# Reshaping a nanobody against a tail assembly chaperone

The target is a tail assembly chaperone, or possibly one domain of it.

Target sequence: MTAKFKLVPGGTFKHNVEIPMAGTDELQKLEFVFKRLNTDELKDVQKNFQTRVEELDEQYKTTALSATERDEILRPYMVEYVLAVAEGWELKDEFGAENLAVLLVNYPRAFEAISIQYQRELWSIRQKP

Starting nanobody: QVQLVESGGGLVQAGGSLRLSCAASGSVFIISAMGWYRQAPGKERELVAAIRTVRGKTYYADSVKGRFTISRDNAKNTVYLQMNSLKPEDTAVYYCAARDFLLDREYWGQGTQVTVSS

Computed backbone of the complex, before any changes:
């Protein structure tokens, strides 16, 4: 069955995000329910995040912050980013700000993995064999 | 991660102009600023110009103010350095850099040679 073309597809799609874990080369898979944003909507989400990064970088330009401190400062905005592009996941833990923060604390590279792989899937920029 | 590719260097006579380009790819939304550094033989690397990637605020070294202009093409994630009224003292390898606040570091391009003959 071939789906009919829709000018404004909307809705959601599921995608497995591959997340690095310390102590192994094997990527951990976590399936998200992502929103099918259009390119303008994604650009707005990314611009909002980049604006926060720019503001924090200026605010702390003369302060020696550790990597852990920088991660703690950015984590609320990383959670906002994920909530803007996703509405669920395969875990029994409730999807939301609290459990997303727990994910990001336990998997420091999860935000990068989620954001990059979502962008690749949305823009269809997957590497080809 | 973020990759930076410079272009536009070369040989030019004093008083001439060059335009450097730096294209960024990868996780560019984590970058808070982009800019240009230069290093002449036997000298320390120095900041030449920088621009905030969203708000567009610019910074210039005193030695280049009024002669160099940094700008950004948001659609292409590319920054430019327009270098006018070039002097032999501007001869250096010019490096593009992008600032990552989370890791508190810069990503660097490979560098492009600018040579200004008298």
């Amino acid at each position: 069955m071939t789906a009919k073309f829709k000018l404004v597809p909307g809705g959601t799609f599921k995608h497995n995000v591959e997340i690095p874990m310390a102590g192994t080369d094997e990527l951990q898979k976590l399936e998200f329910v992502f929103k099918r944003l259009n390119t303008d909507e994604l650009k707005d989400v990314q611009k909002n995040f980049q604006t926060r990064v720019e503001e924090l970088d200026e605010q702390y330009k003369t302060t020696a912050l550790s990597a852990t401190e920088r991660d703690e400062i950015l984590r609320p905005y990383m959670v906002e980013y994920v909530l803007a592009v996703a509405e669920g996941w395969e875990l029994k833990d409730e999807f939301g700000a609290e459990n997303l923060a727990v994910l990001l604390v336990n998997y420091p590279r999860a935000f990068e993995a989620i954001s990059i792989q979502y962008q690749r899937e949305l823009w269809s920029i997957r590497q080809k064999p | 991660q973020v990759q930076l590719v410079e272009s536009g260097g070369g040989l030019v006579q004093a008083g001439g102009s060059l335009r450097l380009s730096c294209a960024a790819s990868g996780s560019v939304f984590i970058i808070s600023a982009m800019g240009w550094y230069r290093q002449a033989p036997g000298k320390e690397r120095e900041l030449v110009a920088a621009i905030r990637t969203v708000r567009g605020k610019t910074y210039y070294a005193d030695s280049v103010k009024g002669r160099f202009t940094i700008s950004r093409d948001n659609a292409k994630n590319t920054v430019y350095l327009q270098m006018n009224s070039l002097k032999p003292e501007d001869t250096a390898v010019y490096y593009c850099a992008a600032r990552d606040f989370l890791l508190d570091r810069e990503y660097w391009g490979q560098g492009t040679q600018v040579t200004v003959s008298s």

The site is helical, combining acidic residues (Glu54, Asp57, Glu58), basic Arg70 and hydrophobic side chains (Phe49, Leu74, Met78, Phe111). Numbering runs sequentially along each chain, without an antibody scheme. All structures and binding effects here come from computation rather than measurement.

Each candidate carries substitutions in the nanobody and is compared with the working design, the best so far.

## Serine 32 to asparagine

Is this candidate predicted to bind more strongly or more weakly?

Result: More weakly. In CDR1, Ser32 hydrogen-bonds to target Asp57 and lies against Val53 and Glu54. Asparagine yields no reliable pose, perhaps because it is too large here.

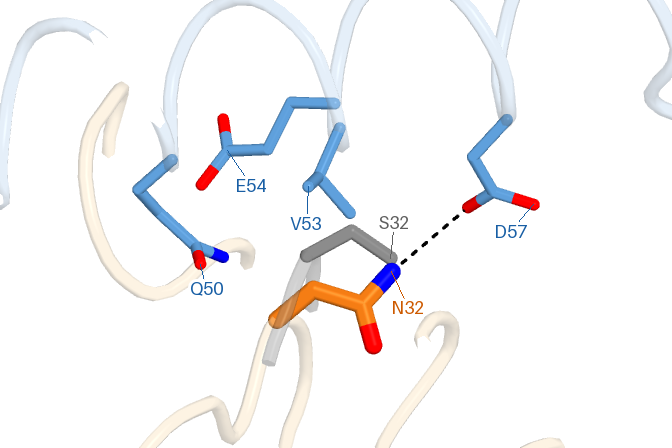
Serine 32 (gray) to asparagine (orange), with target Val53, Glu54 and Asp57 (blue). Throughout, dashed lines are the polar contacts of just the one model drawn; some don't hold up in repeat predictions, and the text doesn't count them.

## Arginine 52 to serine

Does this substitution hurt predicted binding?

Result: Yes, binding suffers. Arg52, in CDR2, forms salt bridges with target Asp57 and Glu58. Serine lacks both the charge and the reach, and its placement is uncertain.

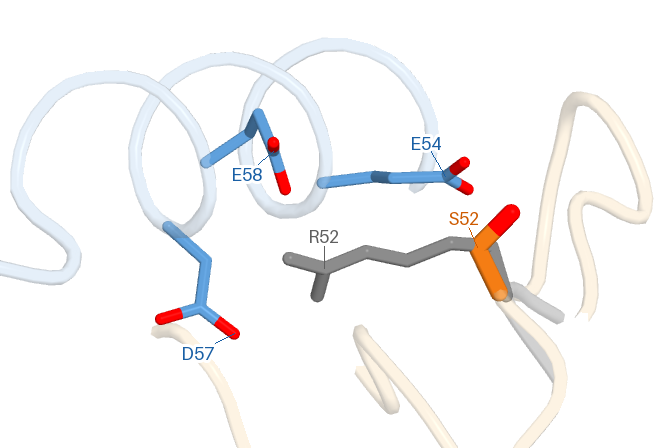
Arginine 52 to serine, overlaid on the earlier pose, with target Asp57 and Glu58.

## Arginine 52 to lysine

Does lysine deserve priority here?

Result: No, predicted binding falls. Despite keeping the charge, the candidate has no dependable pose. Arginine's broad guanidinium group may span the two target carboxylates better.

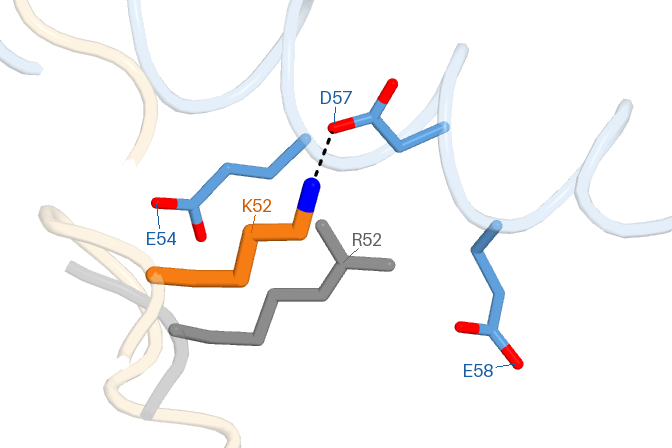
Arginine 52 to lysine, with target Asp57 and Glu58.

## Phenylalanine 101 to leucine

Where does this candidate stand in predicted binding?

Result: Behind the working design. Phe101, in CDR3, nestles against target Leu56, Asp57, Tyr60, Arg70 and Leu74. Leucine gives no convincing pose and probably covers this surface less well.

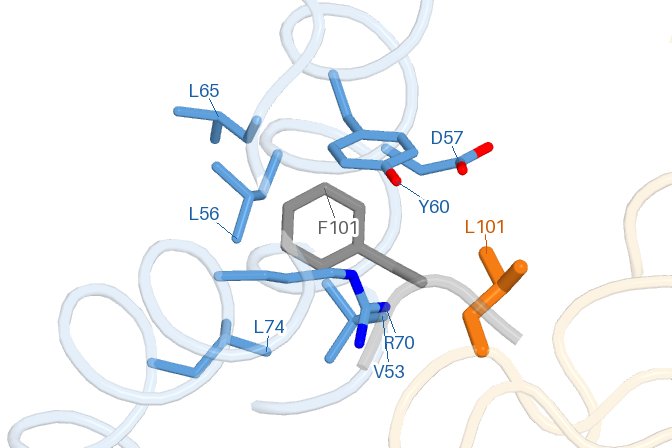
Phenylalanine 101 to leucine, with target Leu56, Tyr60, Arg70 and Leu74.

## Valine 28 to isoleucine and arginine 55 to serine

Is the target predicted to be held less tightly?

Result: No, more tightly. Val28 only grazes target Gln50, whereas Ile28 makes a backbone hydrogen bond to it. Ser55 keeps arginine's backbone bond to target Glu54 and adds a second hydrogen bond. Either could help, and both carry forward.

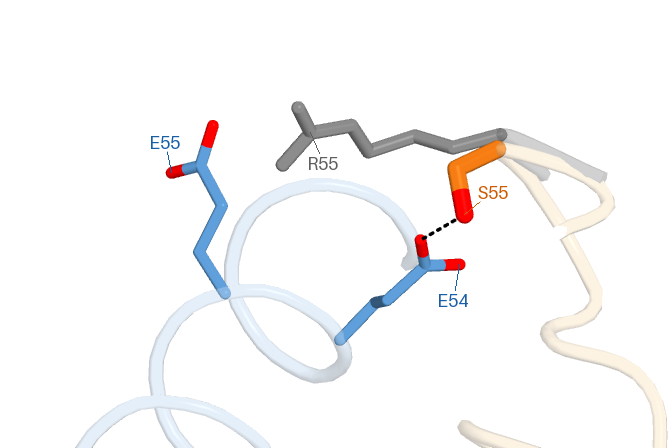
Arginine 55 to serine, with target Glu54 and Glu55.

## Threonine 53 to asparagine

Is predicted binding lost?

Result: Yes, it declines. Thr53 hydrogen-bonds to target Gln50, while asparagine merely brushes Gln50 and Glu54. Binder Leu102 also loses target Met78, suggesting a looser fit.

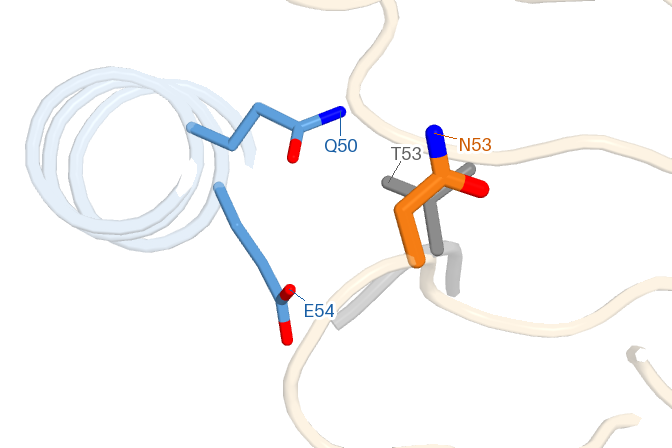
Threonine 53 to asparagine, with target Gln50 and Glu54.

## Phenylalanine 101 to leucine, with Ile28 and Ser55 present

Is leucine a stronger or weaker predicted binder in this setting?

Result: Much weaker. The phenylalanine ring now also touches target Val53, and replacing it again leaves the pose unresolved.

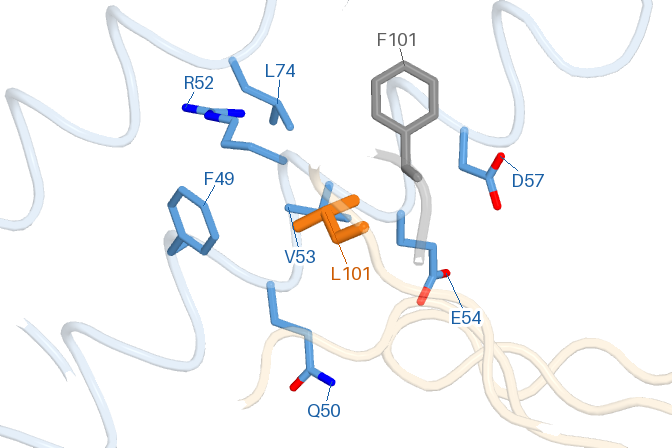
Phenylalanine 101 to leucine, overlaid on the earlier pose, with target Val53, Asp57 and Leu74.

## Arginine 52 to asparagine

Does asparagine harm predicted binding?

Result: Yes, severely. No trustworthy pose emerges. A short, neutral amide cannot reproduce the salt bridges to target Asp57 and Glu58.

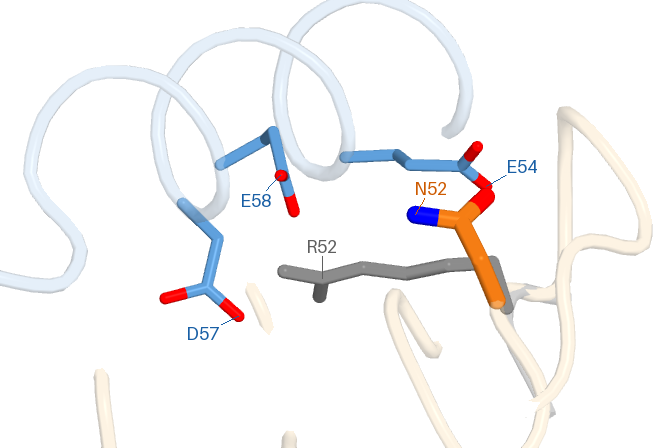
Arginine 52 to asparagine, overlaid on the earlier pose, with target Asp57 and Glu58.

## Phenylalanine 29 to histidine and aspartate 104 to tryptophan

Should this pair be prioritized?

Result: No, predicted binding falls sharply. Phe29 rests against target Phe49, Tyr81 and Phe111, and Asp104 forms a salt bridge with target Arg70. The pair makes one position more polar and strips the other of its charge. With no reliable pose, their effects cannot be separated.

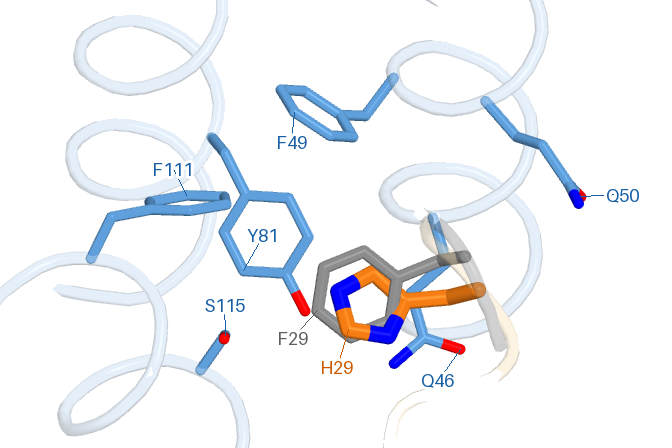
Phenylalanine 29 to histidine, overlaid on the earlier pose, with target Phe49, Tyr81 and Phe111.

## Arginine 52 to isoleucine

Where does isoleucine leave predicted binding?

Result: Far behind the working design. The pose is uncertain, and a hydrocarbon side chain seems a poor partner for the target carboxylates that arginine engages.

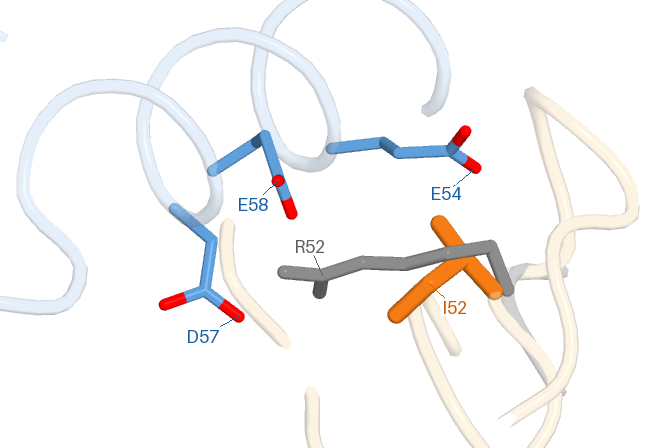
Arginine 52 to isoleucine, overlaid on the earlier pose, with target Glu54, Asp57 and Glu58.

## Serine 55 to glycine

Is the modelled grip on the target looser?

Result: Yes, much looser, with no settled pose. Glycine removes the hydroxyl that bonds to target Glu54. Since arginine held a pose without that bond, added loop flexibility may also matter.

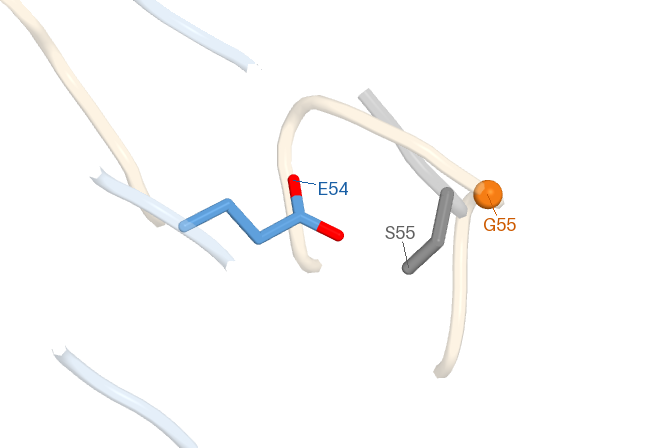
Serine 55 to glycine, overlaid on the earlier pose, with target Glu54.

## Isoleucine 30 to phenylalanine

Does predicted binding drop?

Result: No, it rises greatly. Ile30 scarcely reaches target Phe49 and Val53, but phenylalanine contacts Phe49, Leu74, Met78 and Phe111, apparently filling a hydrophobic hollow. Binder Ser27 gains a hydrogen bond to target Glu112. The improvement comes even though binder Ile31 and Thr53 lose their bonds to target Gln50. Phe30 joins the working design.

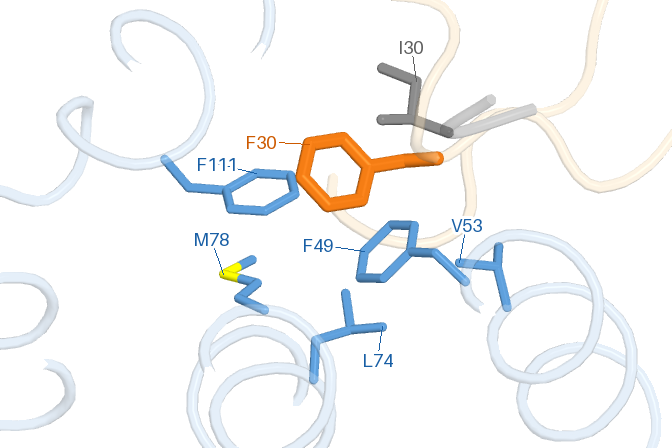
Isoleucine 30 to phenylalanine, with target Phe49, Leu74, Met78 and Phe111.

## Phenylalanine 29 to isoleucine and phenylalanine 101 to leucine

Is this candidate a stronger or weaker binder in the model?

Result: Much weaker. Ile29 keeps target Phe49 and Phe111 and gains Gln46, but loses Tyr81, Ser115, Ile116 and Gln119. Leu101 trades target Leu74 for Val53. Leucine was already unfavorable alone, so the cost of Ile29 is unclear.

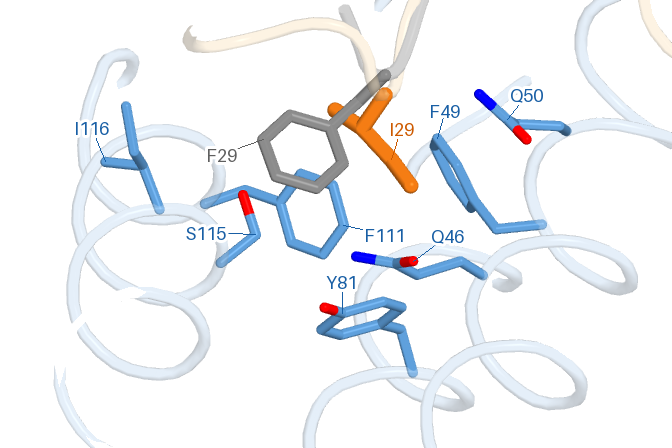
Phenylalanine 29 to isoleucine, with target Phe49, Tyr81, Phe111 and Ser115.

## Serine 32 to methionine

Does methionine hurt predicted binding?

Result: Yes, binding suffers. Met32 still touches target Asp57 but loses the hydrogen bond, and binder Arg99 loses its salt bridge to the same aspartate. As with asparagine, extra bulk may be the problem.

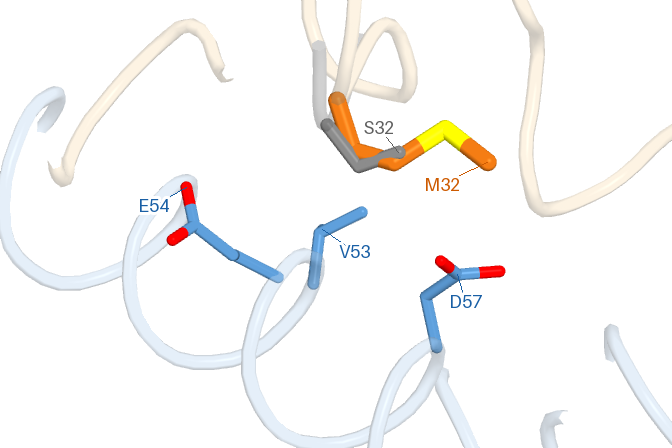
Serine 32 to methionine, with target Val53, Glu54 and Asp57.

## Valine 54 to isoleucine

Is this substitution worth prioritizing?

Result: Yes, predicted binding rises. Isoleucine keeps the contact with target Gln50 and the backbone bond to Glu54, while exchanging Lys47 for Thr51. The extra carbon may fit the helix better, though the contacts alone do not explain the gain. Ile54 carries forward.

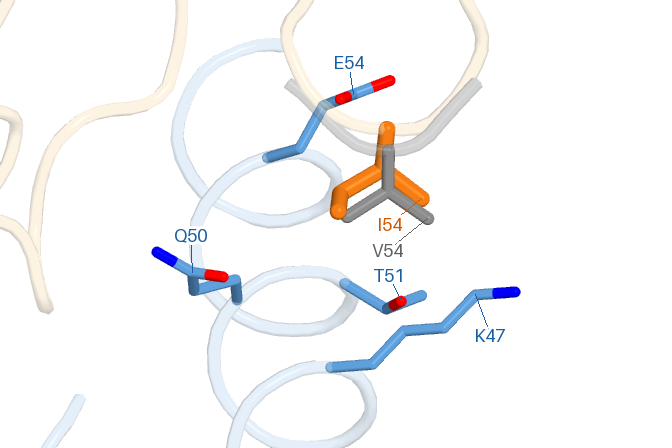
Valine 54 to isoleucine, with target Lys47, Gln50, Thr51 and Glu54.

## Serine 55 to leucine and leucine 102 to asparagine

How does this pair compare in predicted binding?

Result: It trails far behind, without a credible pose. Leu55 has no hydroxyl for target Glu54, and Asn102 replaces a hydrophobic side chain lying against target Arg70, Asp71 and Leu74. Either could be responsible.

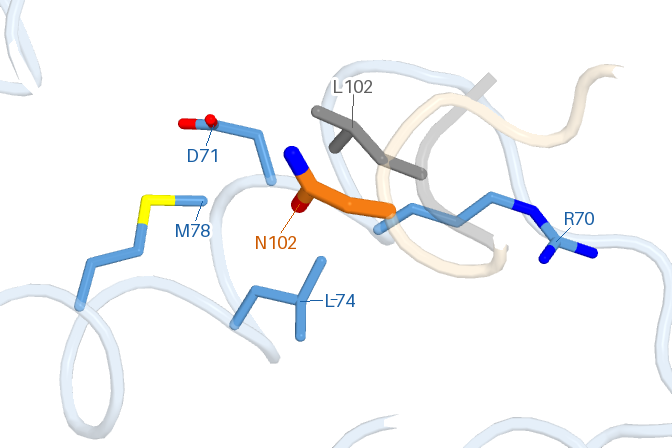
Leucine 102 to asparagine, overlaid on the earlier pose, with target Arg70, Asp71 and Leu74.

## Phenylalanine 30 to isoleucine

Is the target expected to be bound less tightly?

Result: Yes, far less. The pose shifts, and Ile30 touches only target Ile116, giving up Phe49, Leu74, Met78, Phe111 and Glu112. Binder Ser27 also loses its bond to target Glu112. This reversal suggests that the ring anchors CDR1.

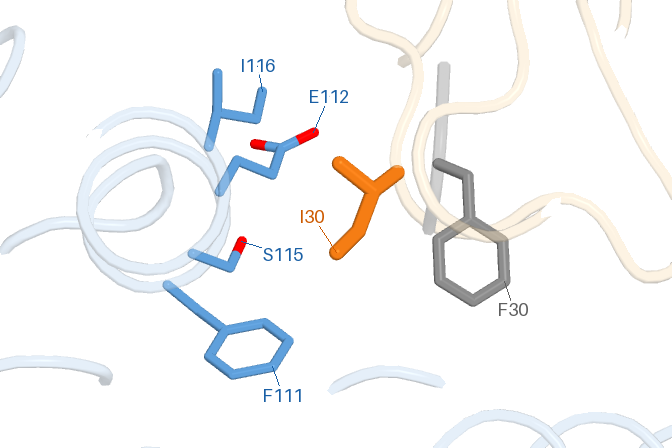
Phenylalanine 30 to isoleucine, with the old binder overlaid on the new pose beside target Phe111 and Ile116.

## Phenylalanine 29 to histidine and leucine 102 to lysine

Is any predicted binding lost?

Result: No, it is roughly preserved. His29 stays against target Phe49 and Phe111 and hydrogen-bonds to Ser115. Lys102 keeps target Leu74 and forms salt bridges with Asp71 and Glu112, while binder Ser27 loses its Glu112 bond. Gains and losses may cancel, and the working design is unchanged.

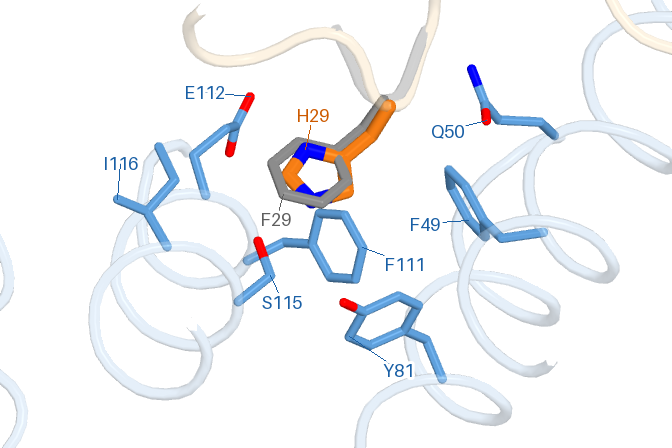
Phenylalanine 29 to histidine, with target Phe49, Phe111 and Ser115.

## The final design

The best design carries Ile28, Phe30, Ile54 and Ser55. It is predicted to bind far better than the starting nanobody, with a confidently modelled interface.

Final sequence: QVQLVESGGGLVQAGGSLRLSCAASGSIFFISAMGWYRQAPGKERELVAAIRTISGKTYYADSVKGRFTISRDNAKNTVYLQMNSLKPEDTAVYYCAARDFLLDREYWGQGTQVTVSS

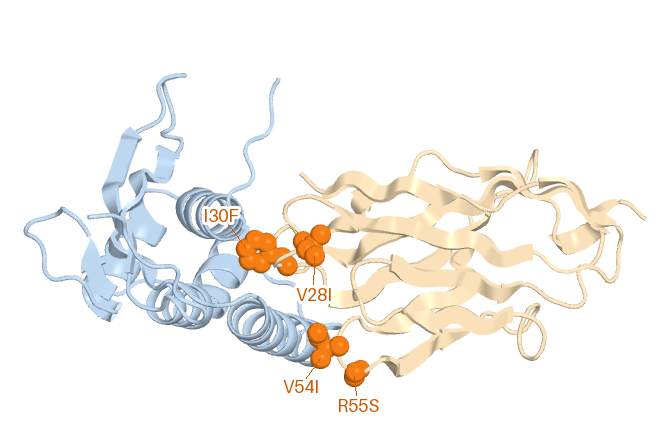
The final complex, with the target pale blue, the binder pale orange and the substituted side chains as orange spheres.

## What this target wants

The predictions favor aromatic rings at two binder positions: Phe30 among target Phe49, Leu74, Met78 and Phe111, and Phe101 against target Leu56, Arg70 and Leu74. Binder position 29 also holds a ring, and histidine is tolerated there alongside Lys102.

At the acidic patch, they favor binder Arg52 bridging target Asp57 and Glu58, with small hydroxyl side chains nearby: Ser32 for target Asp57 and Ser55 for target Glu54. Binder Ile54 and Thr53 suit the same helix. Binder Asp104 pairs with target Arg70, though its value is never tested alone.

The predictions argue against replacing binder Arg52, even with lysine, and against aliphatic substitutes at 30 or 101, larger side chains at 32, asparagine at 53 and glycine at 55.